Biochemist: The target is a CDI immunity protein domain-containing protein from the Chryseobacterium group: MDLVNFIDYLINLGKIAVMLSELNVNNESEALIVCFKDSIDLNSEISIFGIEETEGDLIFEKEGNKFVELFPLDMVQEMVEEYVNTYKGISSYEIGQRLIDYRINDA

The starting nanobody, numbered sequentially, is: QVQLVESGGGLVQAGGTLKLSCAASGSTSNINSMAWYRQAPGKQRELVASIYIRGFTYYADSVKGRFTISKDNAENTLYLRMNSLKPEDTAVYYCKANSTPEDEEYKYWGQGTQVTVSS

Predicted structure:
């Protein structure tokens, strides 16, 4: 699943439970972190890790794979809602571009 | 280049309160998140609390309800207020800052400050 598909699940609240199941998310984690496999890219596979798994690192390895943090899930959800409410007719694709731009440029 | 300096550690009795500070200087506009870690003797360093841009905060189970992380953006200072301290909280506490991926030195650590909680 890439970031654009993930945003579709966030916007459609009826799909959130399915999405969490498909990603094997640890629901007992103190915080969930949205990560890209390998690099920050719209086409990169995303994974969701508990903060206890990432240990707060922006870049970490797990089972021989490299992951790069985007943002905490709660923050992504807030930002997606903000974009939908601010920009009439904004697509999940455009939201994904804005999230990546914010991650790269606004730090 | 970001420099982090911790302060506020010390000796305190169980049940007591301490407030740790971490002053950040240098190229601080590139900081994406900051966190407190701790390392007790003979143990691995563990995440205690973190704070992200936009004010999202996260805590380890062992400190929830007792510790509060906050950041003063005007002073570029990270805080950890520790209430109801236990002997198990005894450790060196480290401040960490994560910068953007474009910065080759994308993570920075402070020198640490000792917290000792006596029973």
């Amino acid at each position: 699943m890439d970031l654009v598909n993930f945003i579709d699940y966030l916007i459609n609240l009826g799909k959130i439970a399915v999405m969490l199941s498909e990603l094997n998310v640890n629901n007992e984690s103190e915080a969930l972190i949205v990560c890209f496999k390998d690099s920050i890219d719209l086409n990169s596979e995303i994974s969701i890790f508990g903060i206890e798994e990432t240990e707060g690192d922006l870049i970490f390895e797990k089972e021989g794979n490299k992951f790069v943090e985007l943002f905490p899930l709660d923050m992504v959800q807030e930002m997606v809602e903000e974009y939908v409410n601010t920009y009439k007719g904004i697509s999940s694709y455009e939201i994904g571009q804005r999230l990546i731009d914010y991650r790269i440029n606004d730090a | 280049q970001v420099q982090l300096v911790e302060s506020g550690g010390g000796l305190v009795q169980a049940g007591g309160t301490l407030k740790l500070s971490c002053a950040a200087s240098g190229s601080t506009s590139n900081i994406n998140s900051m966190a407190w870690y701790r390392q007790a003797p003979g143990k691995q360093r563990e995440l205690v609390a973190s704070i992200y841009i936009r004010g999202f905060t996260y805590y380890a189970d062992s400190v929830k309800g007792r510790f509060t992380i906050s950041k003063d953006n005007a002073e570029n200072t990270l805080y950890l207020r520790m209430n109801s301290l236990k002997p198990e909280d005894t450790a060196v506490y480290y401040c960490k800052a994560n910068s953007t991926p474009e910065d080759e030195e994308y993570k920075y650590w402070g020198q640490g400050t000792q917290v000792t909680v006596s029973s």

Structural biologist: Every structure and outcome here is computed rather than measured.

Biochemist: The binder's Tyr58, in CDR2, rests against target Ala31, Ile51 and Pro72. Would Tyr58Arg strengthen the grip?

Structural biologist: No, the predicted grip weakens greatly. No reliable pose emerges, but a flexible, charged chain is probably a poor substitute for a ring on this nonpolar patch.

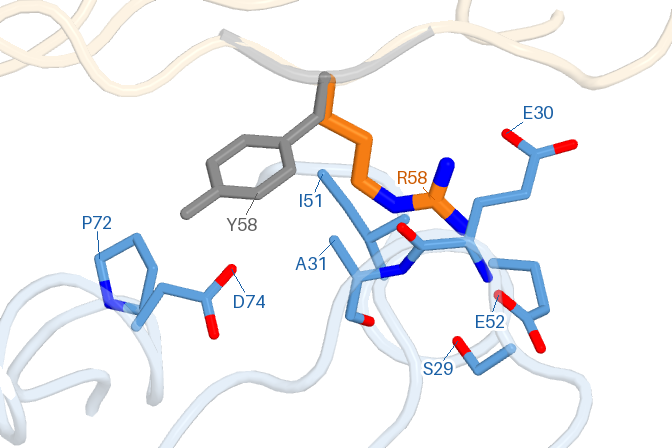
Tyr58Arg overlaid on the incumbent's pose, with the old side chain gray, the new one orange, and target residues including Ala31, Ile51 and Pro72 blue. Here and below, any dashes link polar atoms that lie close in one sampled model; the text follows the consensus of the predictions, so the two can differ.

Biochemist: In CDR3, Asn98 hydrogen-bonds to the backbone of target Gly56 and touches Leu58. Does Asn98Phe help or hurt?

Structural biologist: It hurts predicted binding badly, leaving the pose uncertain. Phenylalanine cannot make that hydrogen bond and may crowd the target's loop.

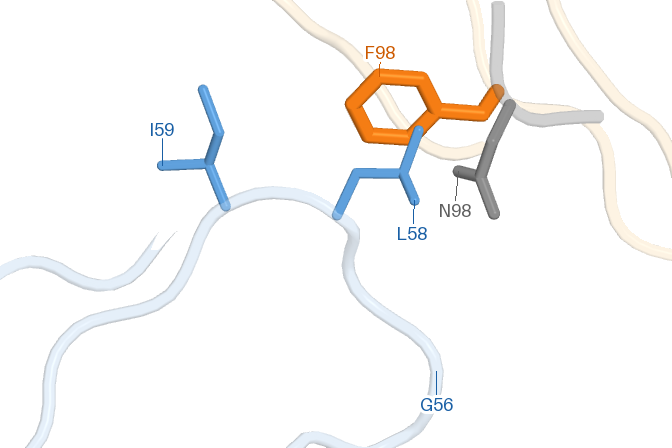
Asn98Phe beside target Gly56, Leu58 and Ile59.

Biochemist: Next door, Ser99 only grazes target Leu58. What is your verdict on Ser99Thr?

Structural biologist: Neither help nor hindrance, as predicted. Threonine also just grazes Leu58, so its extra methyl seems to add little.

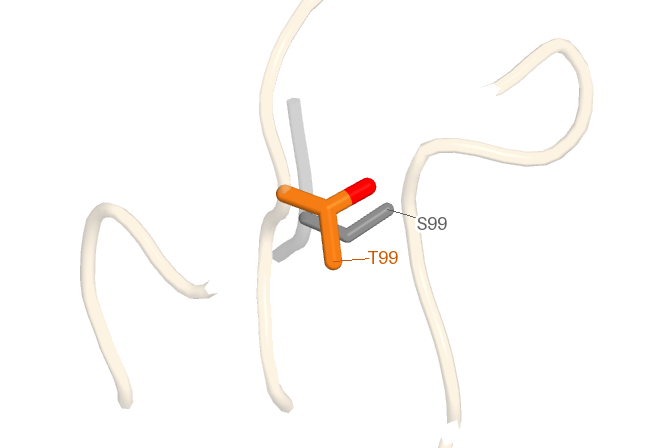
Ser99Thr, with no target residue close enough to draw.

Biochemist: Back to the binder's Tyr58, on target Ala31, Ile51 and Pro72. Is the design improved by Tyr58Leu?

Structural biologist: It appears not; predicted binding worsens, with no dependable pose. Being hydrophobic seems insufficient here, perhaps because leucine lacks the ring's reach and flat face.

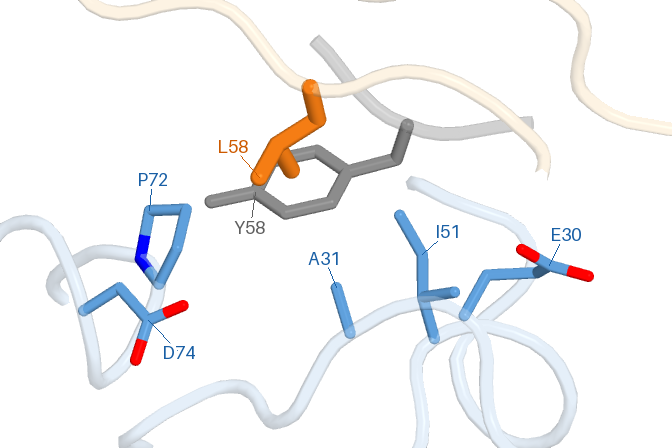
Tyr58Leu near target Ala31, Ile51 and Pro72.

Biochemist: Phe56, in CDR2, lies against Asp74, Met75 and Glu78 on a target helix. In which direction does Phe56Tyr push binding?

Structural biologist: Sharply downward, in the prediction, and the pose is unresolved. The only addition is a hydroxyl, which may lack room or be costly to strip of water.

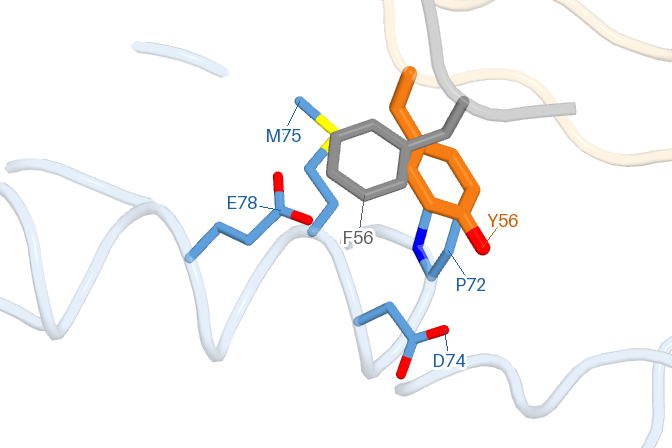
Phe56Tyr against target Asp74, Met75 and Glu78.

Biochemist: Ser29, in CDR1, has no steady contact with the target. Is Ser29Tyr something I'd regret ordering?

Structural biologist: Not really; expected binding is about the same. Tyrosine finds no lasting partner either, so the position probably lies outside the interface.

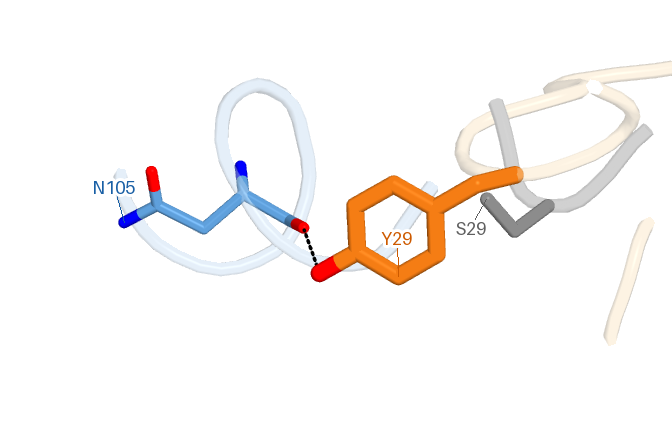
Ser29Tyr near target Asn105.

Biochemist: Tyr59, in CDR2, just brushes target Glu30. Would Tyr59Glu strengthen the grip?

Structural biologist: No, predicted binding stays roughly where it was. Glutamate makes no steady contact. Binder Asn32 now meets target Leu58, and binder Ile53 meets target Ala107, without evident benefit.

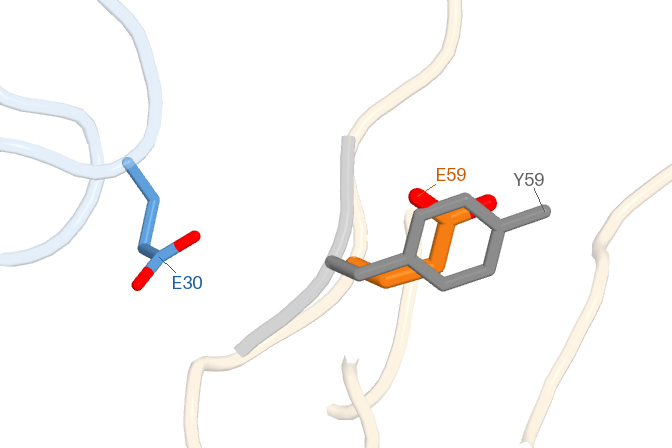
Tyr59Glu near target Glu30.

Biochemist: Tyr106, in CDR3, leans on target Ile59. Does Tyr106Arg help or hurt?

Structural biologist: Neither, by the prediction. Arginine loses that contact, while binder Asn32 picks up target Leu58. Either the tyrosine contributes little or the changes offset each other.

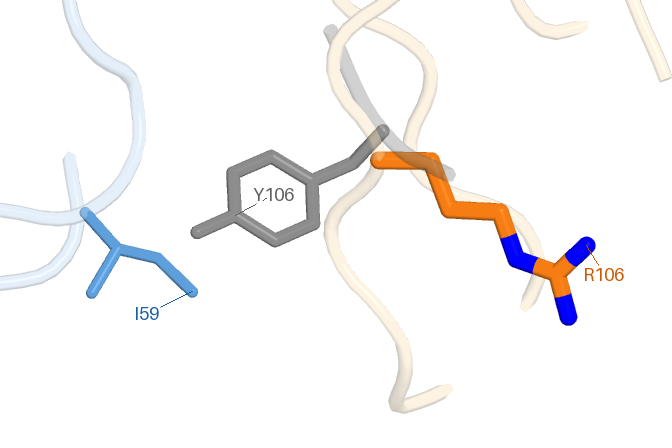
Tyr106Arg near target Ile59.

Biochemist: What is your verdict on Tyr58Thr, again replacing the binder's ring on target Ala31, Ile51 and Pro72?

Structural biologist: A large predicted hindrance, with no trustworthy pose. Threonine is probably too short to cover the patch. With arginine and leucine also falling behind, a broad aromatic face seems to matter.

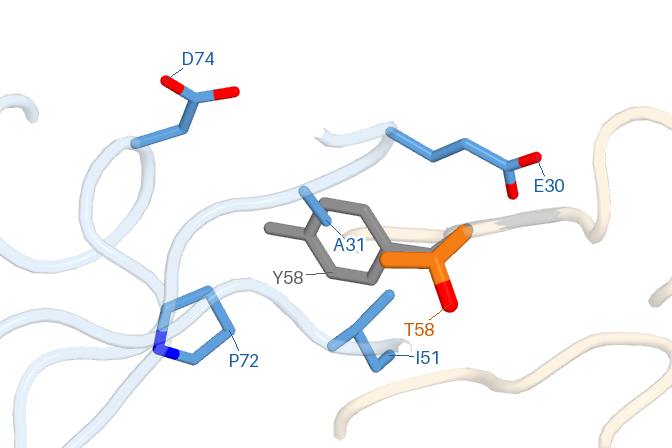
Tyr58Thr overlaid on the incumbent's pose, near target Ala31, Ile51 and Pro72.

Biochemist: Is the binder improved by Phe56His, changing the ring that meets target Asp74, Met75 and Glu78?

Structural biologist: It appears not; computed binding worsens and the pose is doubtful. Histidine and tyrosine both add polarity, so this site likely prefers a nonpolar ring despite the nearby acids.

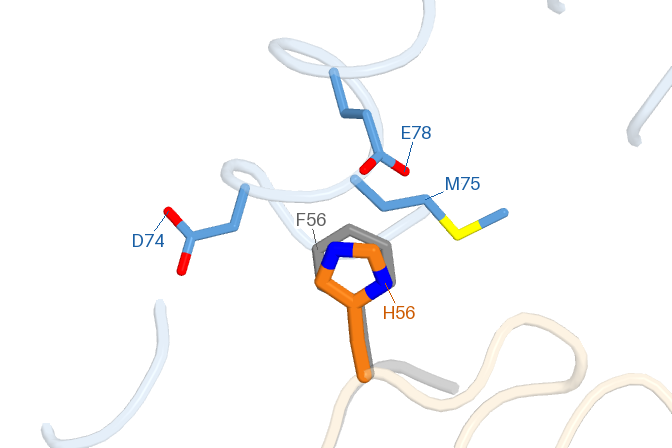
Phe56His overlaid on the incumbent's pose, beside target Asp74, Met75 and Glu78.

Biochemist: Glu102, in CDR3, has no stable target partner. In which direction does Glu102Pro push binding?

Structural biologist: Nowhere; the prediction stays put. Proline only skims target Ile104, and the loop seems to tolerate its rigidity.

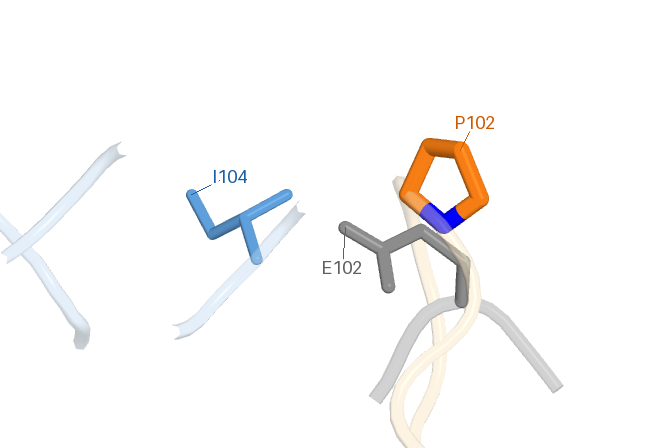
Glu102Pro near target Ile104.

Biochemist: Lys96, in CDR3, forms a salt bridge with target Asp57. Would I regret ordering Lys96His?

Structural biologist: Probably; predicted binding gets worse, with no convincing pose. Histidine is shorter and mostly neutral, so it presumably cannot keep the bridge.

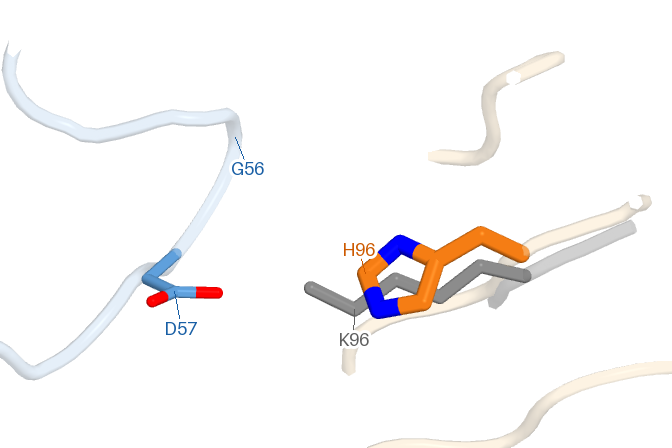
Lys96His beside target Gly56 and Asp57.

Biochemist: Arg54, in CDR2, lies along target Met75, Met79 and Tyr102 and forms salt bridges with Glu78 and Glu82. Would Arg54His strengthen the grip?

Structural biologist: No, the modelled grip is far weaker and the pose unsettled. Arginine offers a long stem for packing and a charged tip for the glutamates, and histidine likely matches neither.

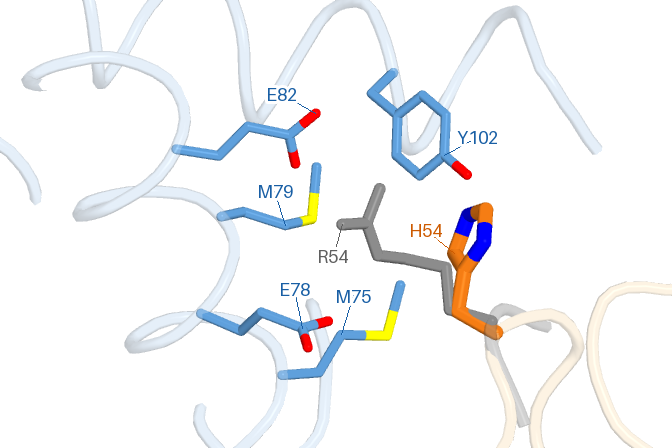
Arg54His overlaid on the incumbent's pose, among target Met75, Glu78, Met79, Glu82 and Tyr102.

Biochemist: The incumbent is still the starting design, its Ser99 grazing target Leu58. Does Ser99Val help or hurt?

Structural biologist: It helps predicted binding, and this variant becomes the incumbent. Valine itself still only grazes Leu58. However, binder Ile53 reaches target Ala107, and binder Glu102 touches target Ile59 and forms a salt bridge with Arg103. Similarly shaped threonine brought no gain, so a fully nonpolar side chain may settle CDR3 differently, though the local contacts don't explain it.

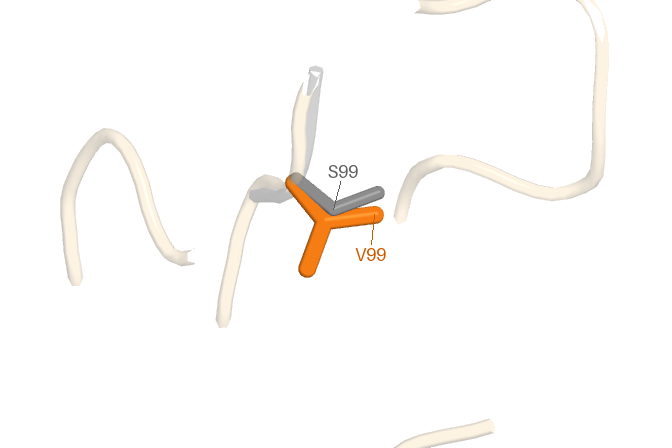
Ser99Val, with no target residue near enough to draw.

Biochemist: Ser50, in CDR2, lightly touches target Ile51. What is your verdict on Ser50Glu?

Structural biologist: A major predicted hindrance, and no pose is credible. Glutamate would probably bury a bulky charge beside the isoleucine.

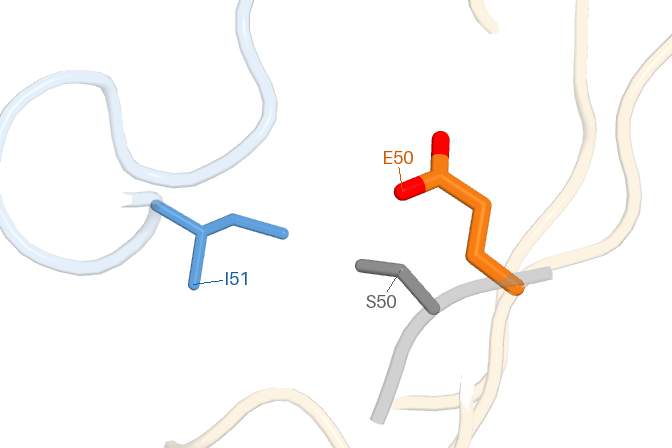
Ser50Glu near target Ile51.

Biochemist: Tyr52, in CDR2, hydrogen-bonds to target Glu69 and sits against it and Pro72. Is the binder improved by Tyr52Trp?

Structural biologist: It appears so; predicted binding rises, and the new incumbent carries Trp52 with Val99. Tryptophan keeps the Glu69 hydrogen bond and the Pro72 contact while reaching target Ile33 and Ile51. The larger ring probably covers more hydrophobic surface while still offering a donor. Elsewhere, binder Asn32 meets target Arg103, and binder Glu102 loses its recent contacts, which suggests they were dispensable.

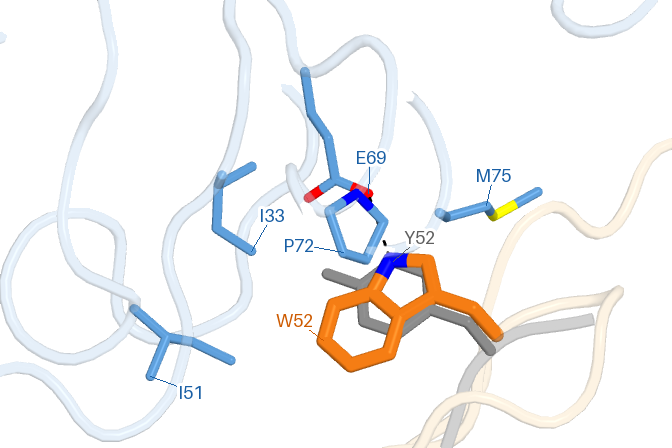
Tyr52Trp among target Ile33, Ile51, Glu69 and Pro72.

Biochemist: Consider the binder's Arg54 again, on target Met75, Met79 and Tyr102 and bridging to Glu78 and Glu82. In which direction does Arg54Leu push binding?

Structural biologist: Downward, by the prediction. Leucine keeps the methionine contacts but loses Tyr102 and the salt bridges. As with histidine, the missing reach and charge are the likely cause.

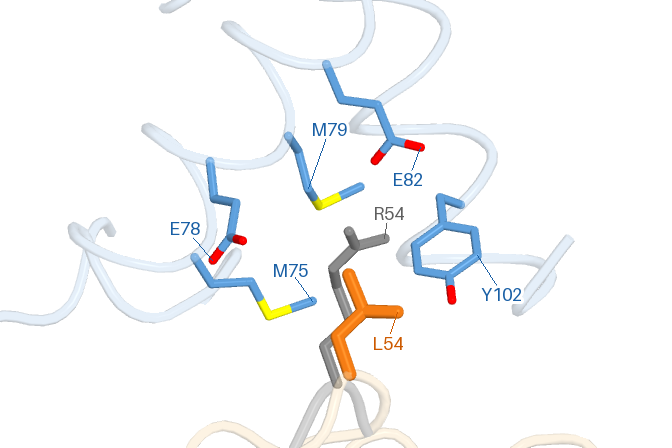
Arg54Leu among target Met75, Glu78, Met79, Glu82 and Tyr102.

Biochemist: In the incumbent, Asn32 of CDR1 rests on target Arg103. Would I regret ordering Asn32Leu?

Structural biologist: No, it improves predicted binding and is kept. Leucine holds on to Arg103 and adds target Leu58. A nonpolar side chain plausibly suits that leucine and the arginine's stem better than an amide does.

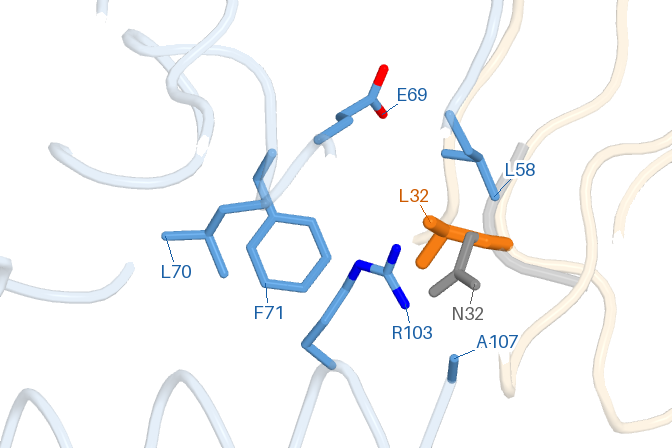
Asn32Leu near target Leu58, Phe71, Arg103 and Ala107.

Biochemist: Which design comes out best overall?

Structural biologist: The one combining Ser99Val, Tyr52Trp and Asn32Leu, which has a confidently modelled interface and is predicted to bind far better than the start: QVQLVESGGGLVQAGGTLKLSCAASGSTSNILSMAWYRQAPGKQRELVASIWIRGFTYYADSVKGRFTISKDNAENTLYLRMNSLKPEDTAVYYCKANVTPEDEEYKYWGQGTQVTVSS

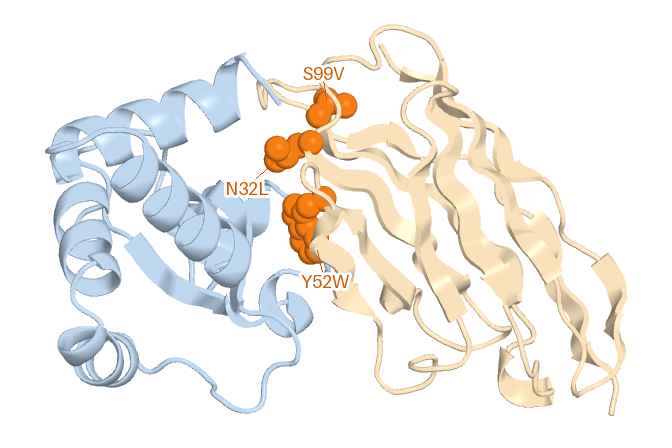
The final complex, with the target pale blue, the binder pale orange and the side chains that differ from the start as orange spheres.

Biochemist: What does this target want from a binder?

Structural biologist: The predictions favor a largely aromatic CDR2. Trp52 covers target Ile33, Ile51 and Pro72 and hydrogen-bonds to Glu69, Tyr58 also lies on target Ile51, and Phe56 sets a nonpolar ring against the helix at Met75. Position 54 favors arginine, long and charged enough to span the target's methionines and reach Glu78 and Glu82.

In CDR3, they favor Lys96 for target Asp57 and Asn98 for the Gly56 backbone. Near target Leu58, they favor the nonpolar Leu32 and Val99, although valine's effect seems indirect. Binder positions 29, 59, 102 and 106 each tolerate the replacement tried, without gain.

The predictions argue against losing the ring at binder position 58, adding polarity at 56, shortening and neutralizing 54 or 96, putting a bulky nonpolar ring at 98, or placing an acid at 50.